Side-chain requirements for a minibinder against an HxlR-type protein

A surface that mixes hydrophobic side chains, charged groups and loop backbone poses a chemical problem: a binder must cover the nonpolar parts while compensating the polar ones for any water they lose. The target here, an HTH hxlR-type domain-containing protein from Methanobacteriaceae, offered such a site to a 65-residue minibinder. All structures and outcomes below were computed, and none was measured in a laboratory.

Target sequence: MAKFESNYCPVNETLKIISGKWHLLIIRDLFFGKTRFKEFKEDKPALSNKVLTECLKDLESNGLISKTNIDDSKITEYSLTEEGKRMNRILYELAMFTLEKDDTATDDESEEMTNIFKNTLNID

Starting binder: PPLSPAAEINLTLSTAQKMLRFFQRYRRKKRERGEGKGPVEEAAKADIAAATSLVKLLARRKRQQ

Co-folded model of the target and the binder:
Amino acid sequence: MAKFESNYCPVNETLKIISGKWHLLIIRDLFFGKTRFKEFKEDKPALSNKVLTECLKDLESNGLISKTNIDDSKITEYSLTEEGKRMNRILYELAMFTLEKDDTATDDESEEMTNIFKNTLNID
Amino acid sequence: PPLSPAAEINLTLSTAQKMLRFFQRYRRKKRERGEGKGPVEEAAKADIAAATSLVKLLARRKRQQ
């Protein structure tokens, strides 16, 4: 008798796509305007070249980013695909959970940061 | 219906500077509360590094316009 896999969970399927902390942080960086390998790495001393390369390949194979080689310059630029842009609400809710949980910032400071995330992630 | 234009939101230099000031202020307040060590301090430093990276990138792009 054939055995079926019946353990589909939409949350789990999304977690497979963002399999490590670097995947979401690279998507965040792309929303914030970074497009090049060295830009993703600059603020992340714990991120090795090998791990970043693997992360970018994973994101590309899942259809979330694409790369463009700039002709003779040998410069590679990465961009979000339309599907990759749909990760915006996940990033927004992660940020809001953190911002709302902590009372260190004033209400005005938190509102300013909220608006920055809304605009950058194209929410509303 | 036609596909909506891909929204391209470029973080402005002014906005990135606001983010940097937010994280610097946050780190300072945590240290004043005696919470400026261990994982909290490392996260605050990472947030500052990320915002600083964006400020540098956007300043460079502005000079090239």

In the starting model, the binder's first helix ran from target F32, I116 and M113 toward the acidic loop bearing target D102 and D103. Its second helix lay across the target segment from F32 to D43. Each mutant was made from, and compared with, the best design so far, called the current lead.

The predicted binding call for L57->W, in the second helix, was a large loss. Leucine had rested against target K34 and E39. Tryptophan kept both, reached target G33 and hydrogen-bonded to E39, but binder L54 left target K34 and binder R61 lost its hydrogen bond to the G33 backbone. The bulky ring probably disturbed its neighbours.

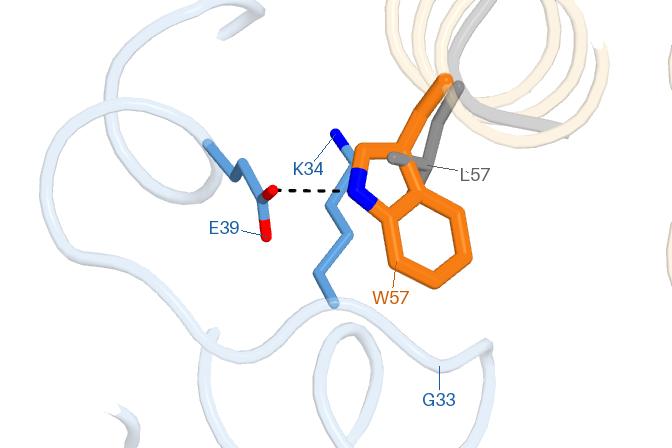
L57->W, with the old side chain gray, the new one orange, and target G33, K34 and E39 blue. Each close-up shows one of several predicted models, with close polar atoms joined by dashes; some don't hold up in repeat predictions, and the text doesn't count them.

The A6->R mutant was predicted to bind about as well as the current lead, still the starting design. Neither side chain made steady contact with the target from this early position in the first helix, so the added charge apparently had no partner. Like every tie, it was set aside.

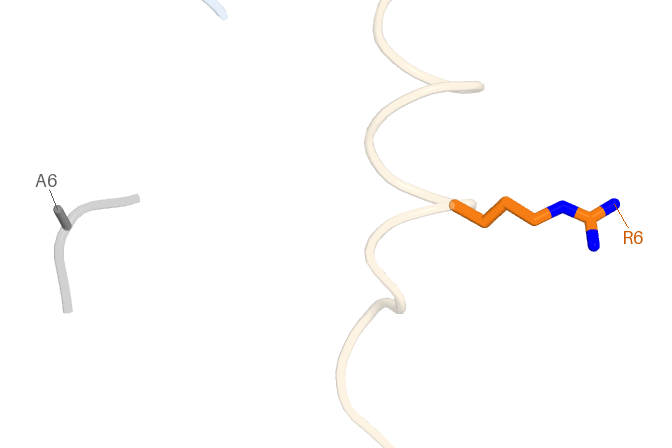
A6->R, with the old binder laid onto the new pose and no target residue near enough to draw.

The computed verdict on Y26->K, in the first helix, was improved binding. Tyrosine had hydrogen-bonded to target D102 and leaned on T104, whereas lysine formed a salt bridge with D102, plausibly a better match for an acidic loop. Binder K18 also paired with target E112, and binder A49 met target D43, although binder K30 and R33 gave up some polar bonds to the loop. This mutant became the current lead.

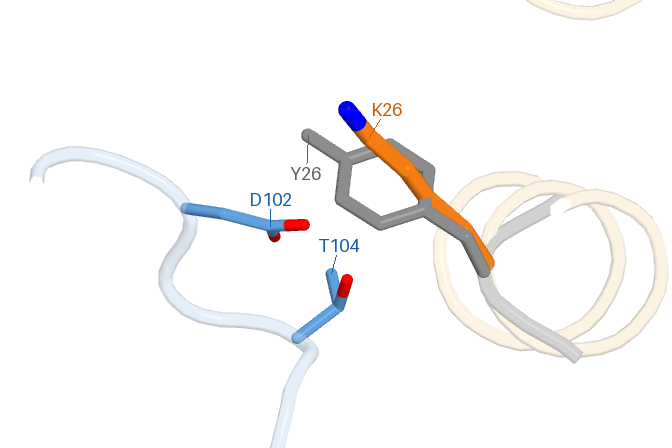
Y26->K beside target D102 and T104.

Against the target, the T15->I form was expected to perform on a par with the current lead. Both β-branched side chains reached target I116 from the first helix, suggesting that the hydroxyl was dispensable. Among other shifts, binder L11 left target F32 and binder S53 hydrogen-bonded to target E42.

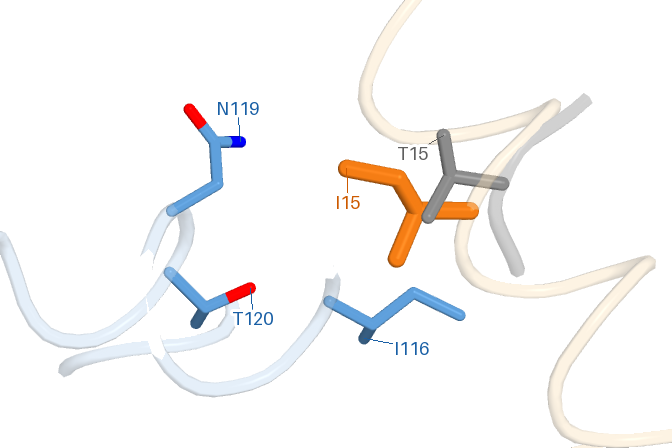
T15->I beside target I116, N119 and T120.

With L57->F in place, the modelled binder engaged the target less well than the current lead. Phenylalanine added target G33 to leucine's contacts, and new polar bonds reached target E42, but binder L11, K18 and A49 lost interactions with target F32, E112 and D43, respectively. As with tryptophan, an aromatic ring here seemed to unsettle the fit elsewhere.

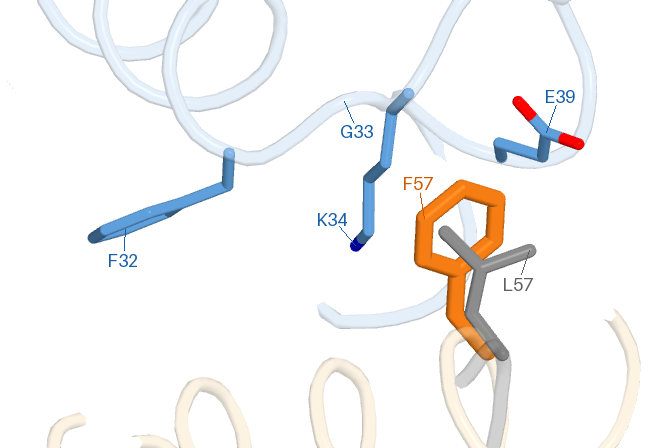
L57->F beside target F32, G33, K34 and E39.

In terms of predicted binding, T12->R made the binder superior to the current lead. Threonine had found no steady partner from this first-helix position, whereas arginine hydrogen-bonded to the backbone of target F31 and F32. Its length and hydrogen-bond donors probably suited the carbonyls there. Binder L11 left target F32, while binder K18 traded its salt bridge for packing against target E112 and I116. The swap was carried forward.

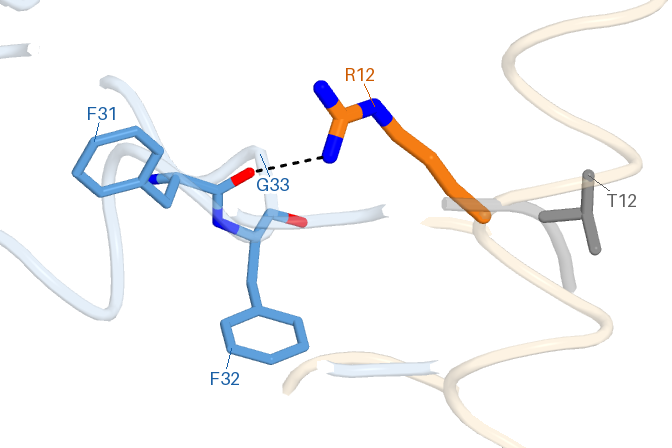
T12->R beside target F31, F32 and G33.

For R61->W, in the second helix, the computed binding call was a loss. Arginine had hydrogen-bonded to the backbone of target G33 and formed a salt bridge with target E39. The uncharged tryptophan made no lasting contact, and the missing polar bonds were the likely cost.

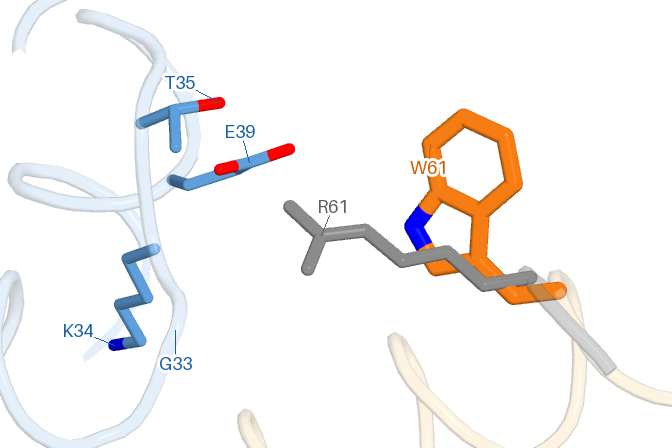
R61->W beside target G33, K34, T35 and E39.

The L58->W mutant was modelled as a better binder than the current lead. Leucine had made no steady contact from the second helix, but tryptophan lay against target G33 and hydrogen-bonded to the F32 backbone. Binder R12 lost its own bond to that backbone, and binder K18 left target I116. Glycine leaves the main chain accessible, which may have suited a flat ring bearing an NH donor. This swap joined the lead.

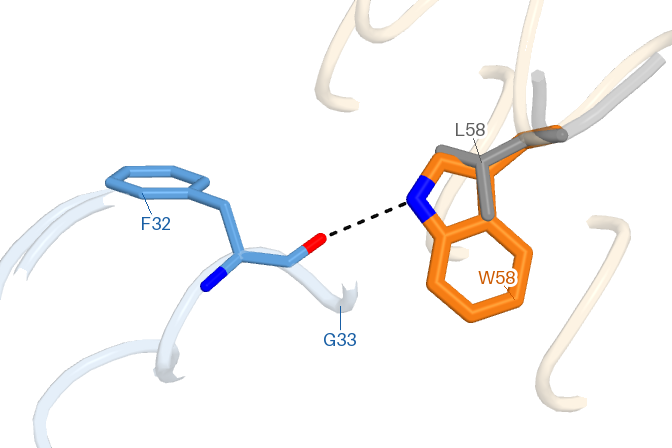
L58->W beside target F32 and G33.

The verdict on L54->F, also in the second helix, was that predicted binding held steady. Phenylalanine retained leucine's contacts with target F32 and K34 and extended to D29, where a carboxylate presumably offered a nonpolar ring little.

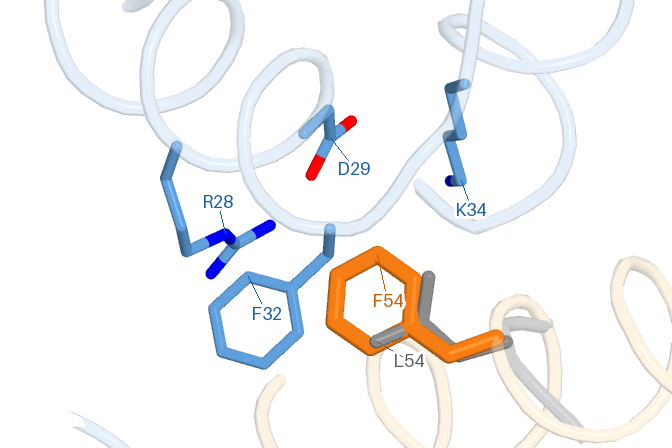
L54->F beside target R28, D29, F32 and K34.

The F22->W form performed about level with the current lead in the predictions. From the middle of the first helix, either ring covered target L99, A105, E109 and M113. Tryptophan added a hydrogen bond to the E109 backbone, but binder K18, M19 and R25 each lost some packing, perhaps offsetting it.

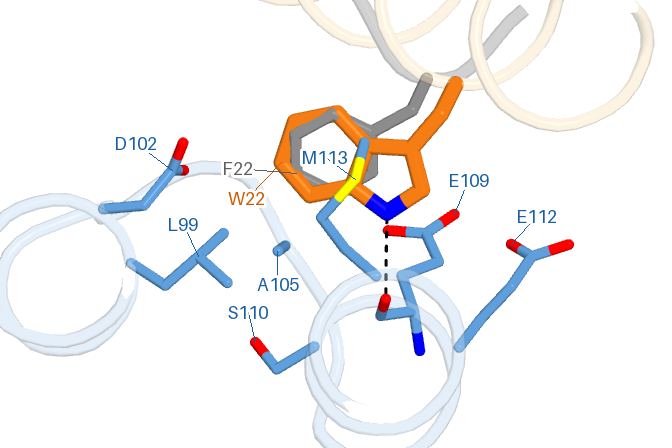
F22->W among target L99, A105, E109 and M113.

With M19->L in the first helix, the target was predicted to be engaged about as well as by the current lead. Leucine preserved methionine's contacts with target F32, M113 and I116, as might be expected of a similarly sized hydrophobe. Binder F22 slipped off target L99, and binder F23 off target M113, without evident penalty.

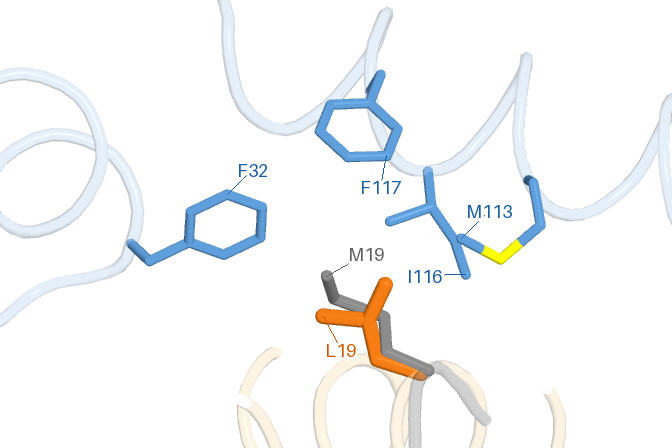
M19->L beside target F32, M113, I116 and F117.

As for computed binding, F22->A left the binder on par with the current lead. Alanine only grazed target M113 and abandoned the ring's other partners, while binder M19 left M113 and binder K26 lost its salt bridge to target D102. The contacts did not explain this tolerance.

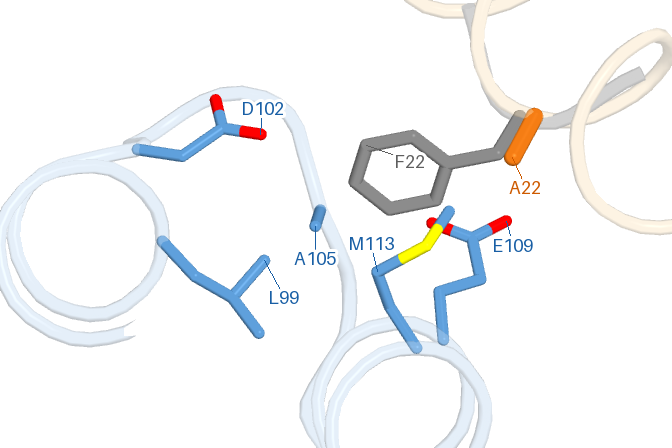
F22->A among target L99, A105, E109 and M113.

The predicted call for K30->R, late in the first helix, was no real change in binding. Lysine had rested on target T104, which arginine merely brushed. The charge was conserved, and that packing apparently mattered little.

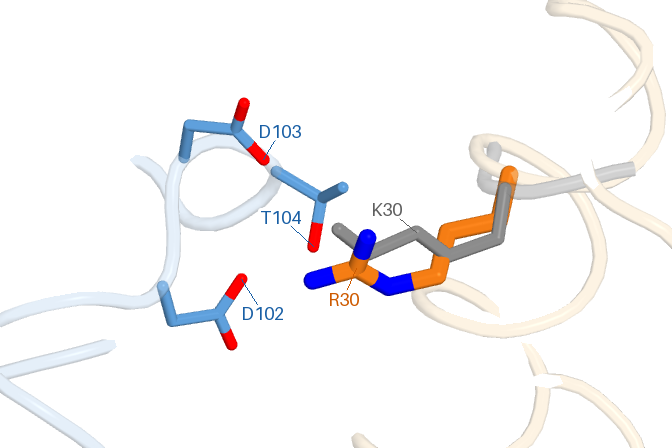
K30->R beside target D102, D103 and T104.

The F23->Y mutant was computed to be about as good a binder as the current lead. Both rings met target M113 from the first helix, and the added hydroxyl found no partner on the target.

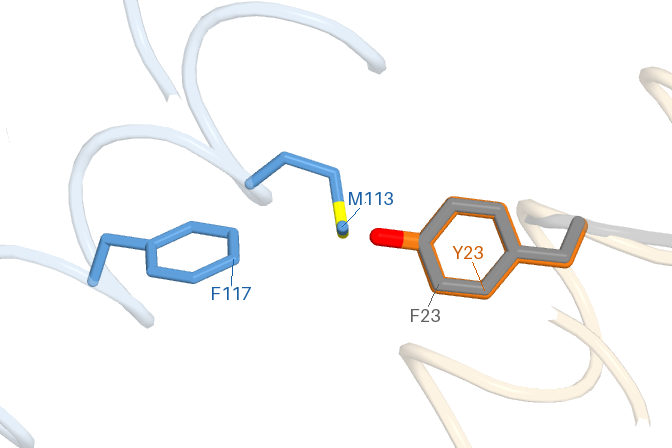
F23->Y beside target M113 and F117.

For F22->I, the modelled verdict was steady binding. Isoleucine held on to target E109 and M113 but fell short of L99 and A105. Together with the alanine result, this suggested that the ring's wider coverage was dispensable.

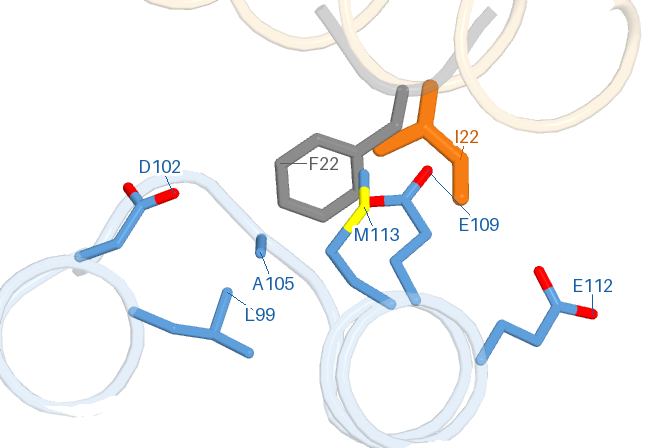
F22->I among target L99, A105, E109 and M113.

Against the target, the K18->R form was predicted to roughly match the current lead. Lysine had lain along target E112 from the first helix, and arginine added a salt bridge to it. Such pairs often barely repay the cost of shedding water, which may have applied here.

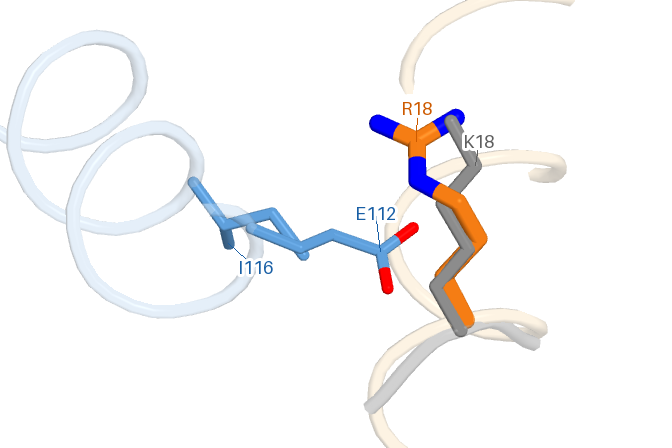
K18->R beside target E112 and I116.

With M19->Y in place, computed engagement of the target was about equal to that of the current lead. Tyrosine kept target F32, M113 and I116 and also reached F117. Elsewhere, binder R25 paired with target E112 and binder S53 left target D43. The patch seemed to accept a larger side chain without rewarding it.

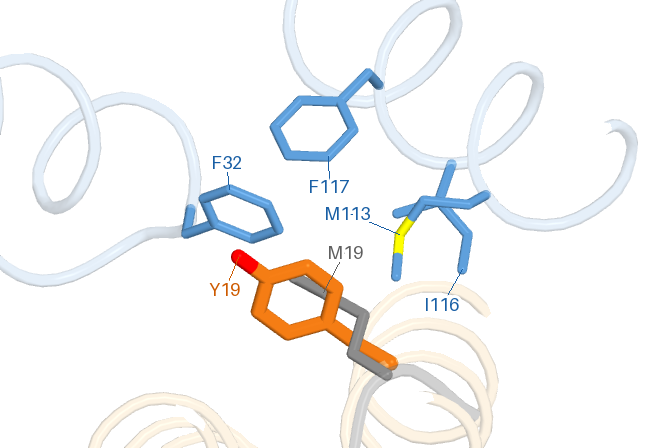
M19->Y beside target F32, M113, I116 and F117.

In terms of expected binding, F22->Y put the binder level with the current lead. Tyrosine kept phenylalanine's contacts and hydrogen-bonded to target D102, while binder K26 lost its salt bridge to that residue. One polar interaction may simply have replaced another at a permissive position.

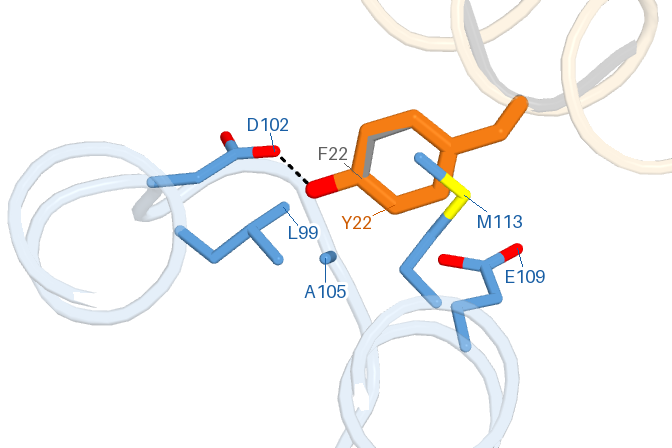
F22->Y among target L99, D102, A105, E109 and M113.

The best design overall carried Y26->K, T12->R and L58->W. It was predicted to bind far better than the starting design, and its interface was modelled with confidence.

Final binder: PPLSPAAEINLRLSTAQKMLRFFQRKRRKKRERGEGKGPVEEAAKADIAAATSLVKLWARRKRQQ

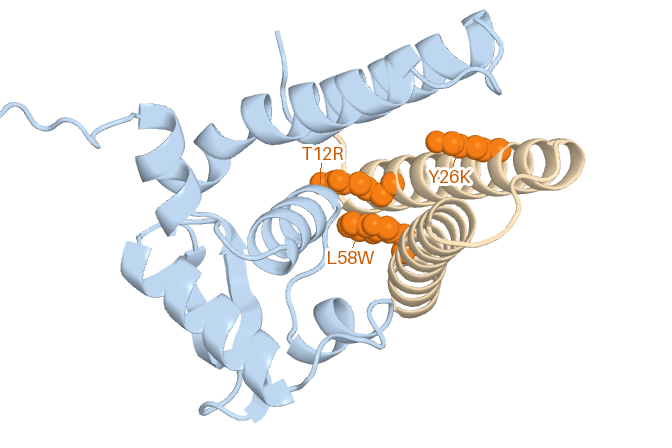
The final complex, with the target pale blue, the binder pale orange and the side chains that differ from the start as orange spheres.

Taken together, the predictions favoured a binder that offered hydrogen-bond donors to the target backbone from F31 to G33. Binder R12, W58 and R61 filled this role, each with a side chain long enough to reach. At the target's acidic loop, they preferred lysine to tyrosine at binder position 26, opposite D102, although some mutants lost that salt bridge without penalty. The swaps to avoid were aromatic rings at binder position 57, where leucine fared better against target K34 and E39, and tryptophan in place of binder R61.

The target's hydrophobic patch around M113 and I116 was less selective. Binder positions 15, 19, 22 and 23 covered it with largely nonpolar side chains, and every alternative tried there was tolerated, including alanine at 22. Extra bulk on that patch brought no predicted benefit, nor did arginine at binder positions 6, 18 or 30. What the predictions favoured was a positive charge facing target D102 and close, hydrogen-bonded contact around target F32 and G33, with a modest aliphatic side chain kept at binder position 57.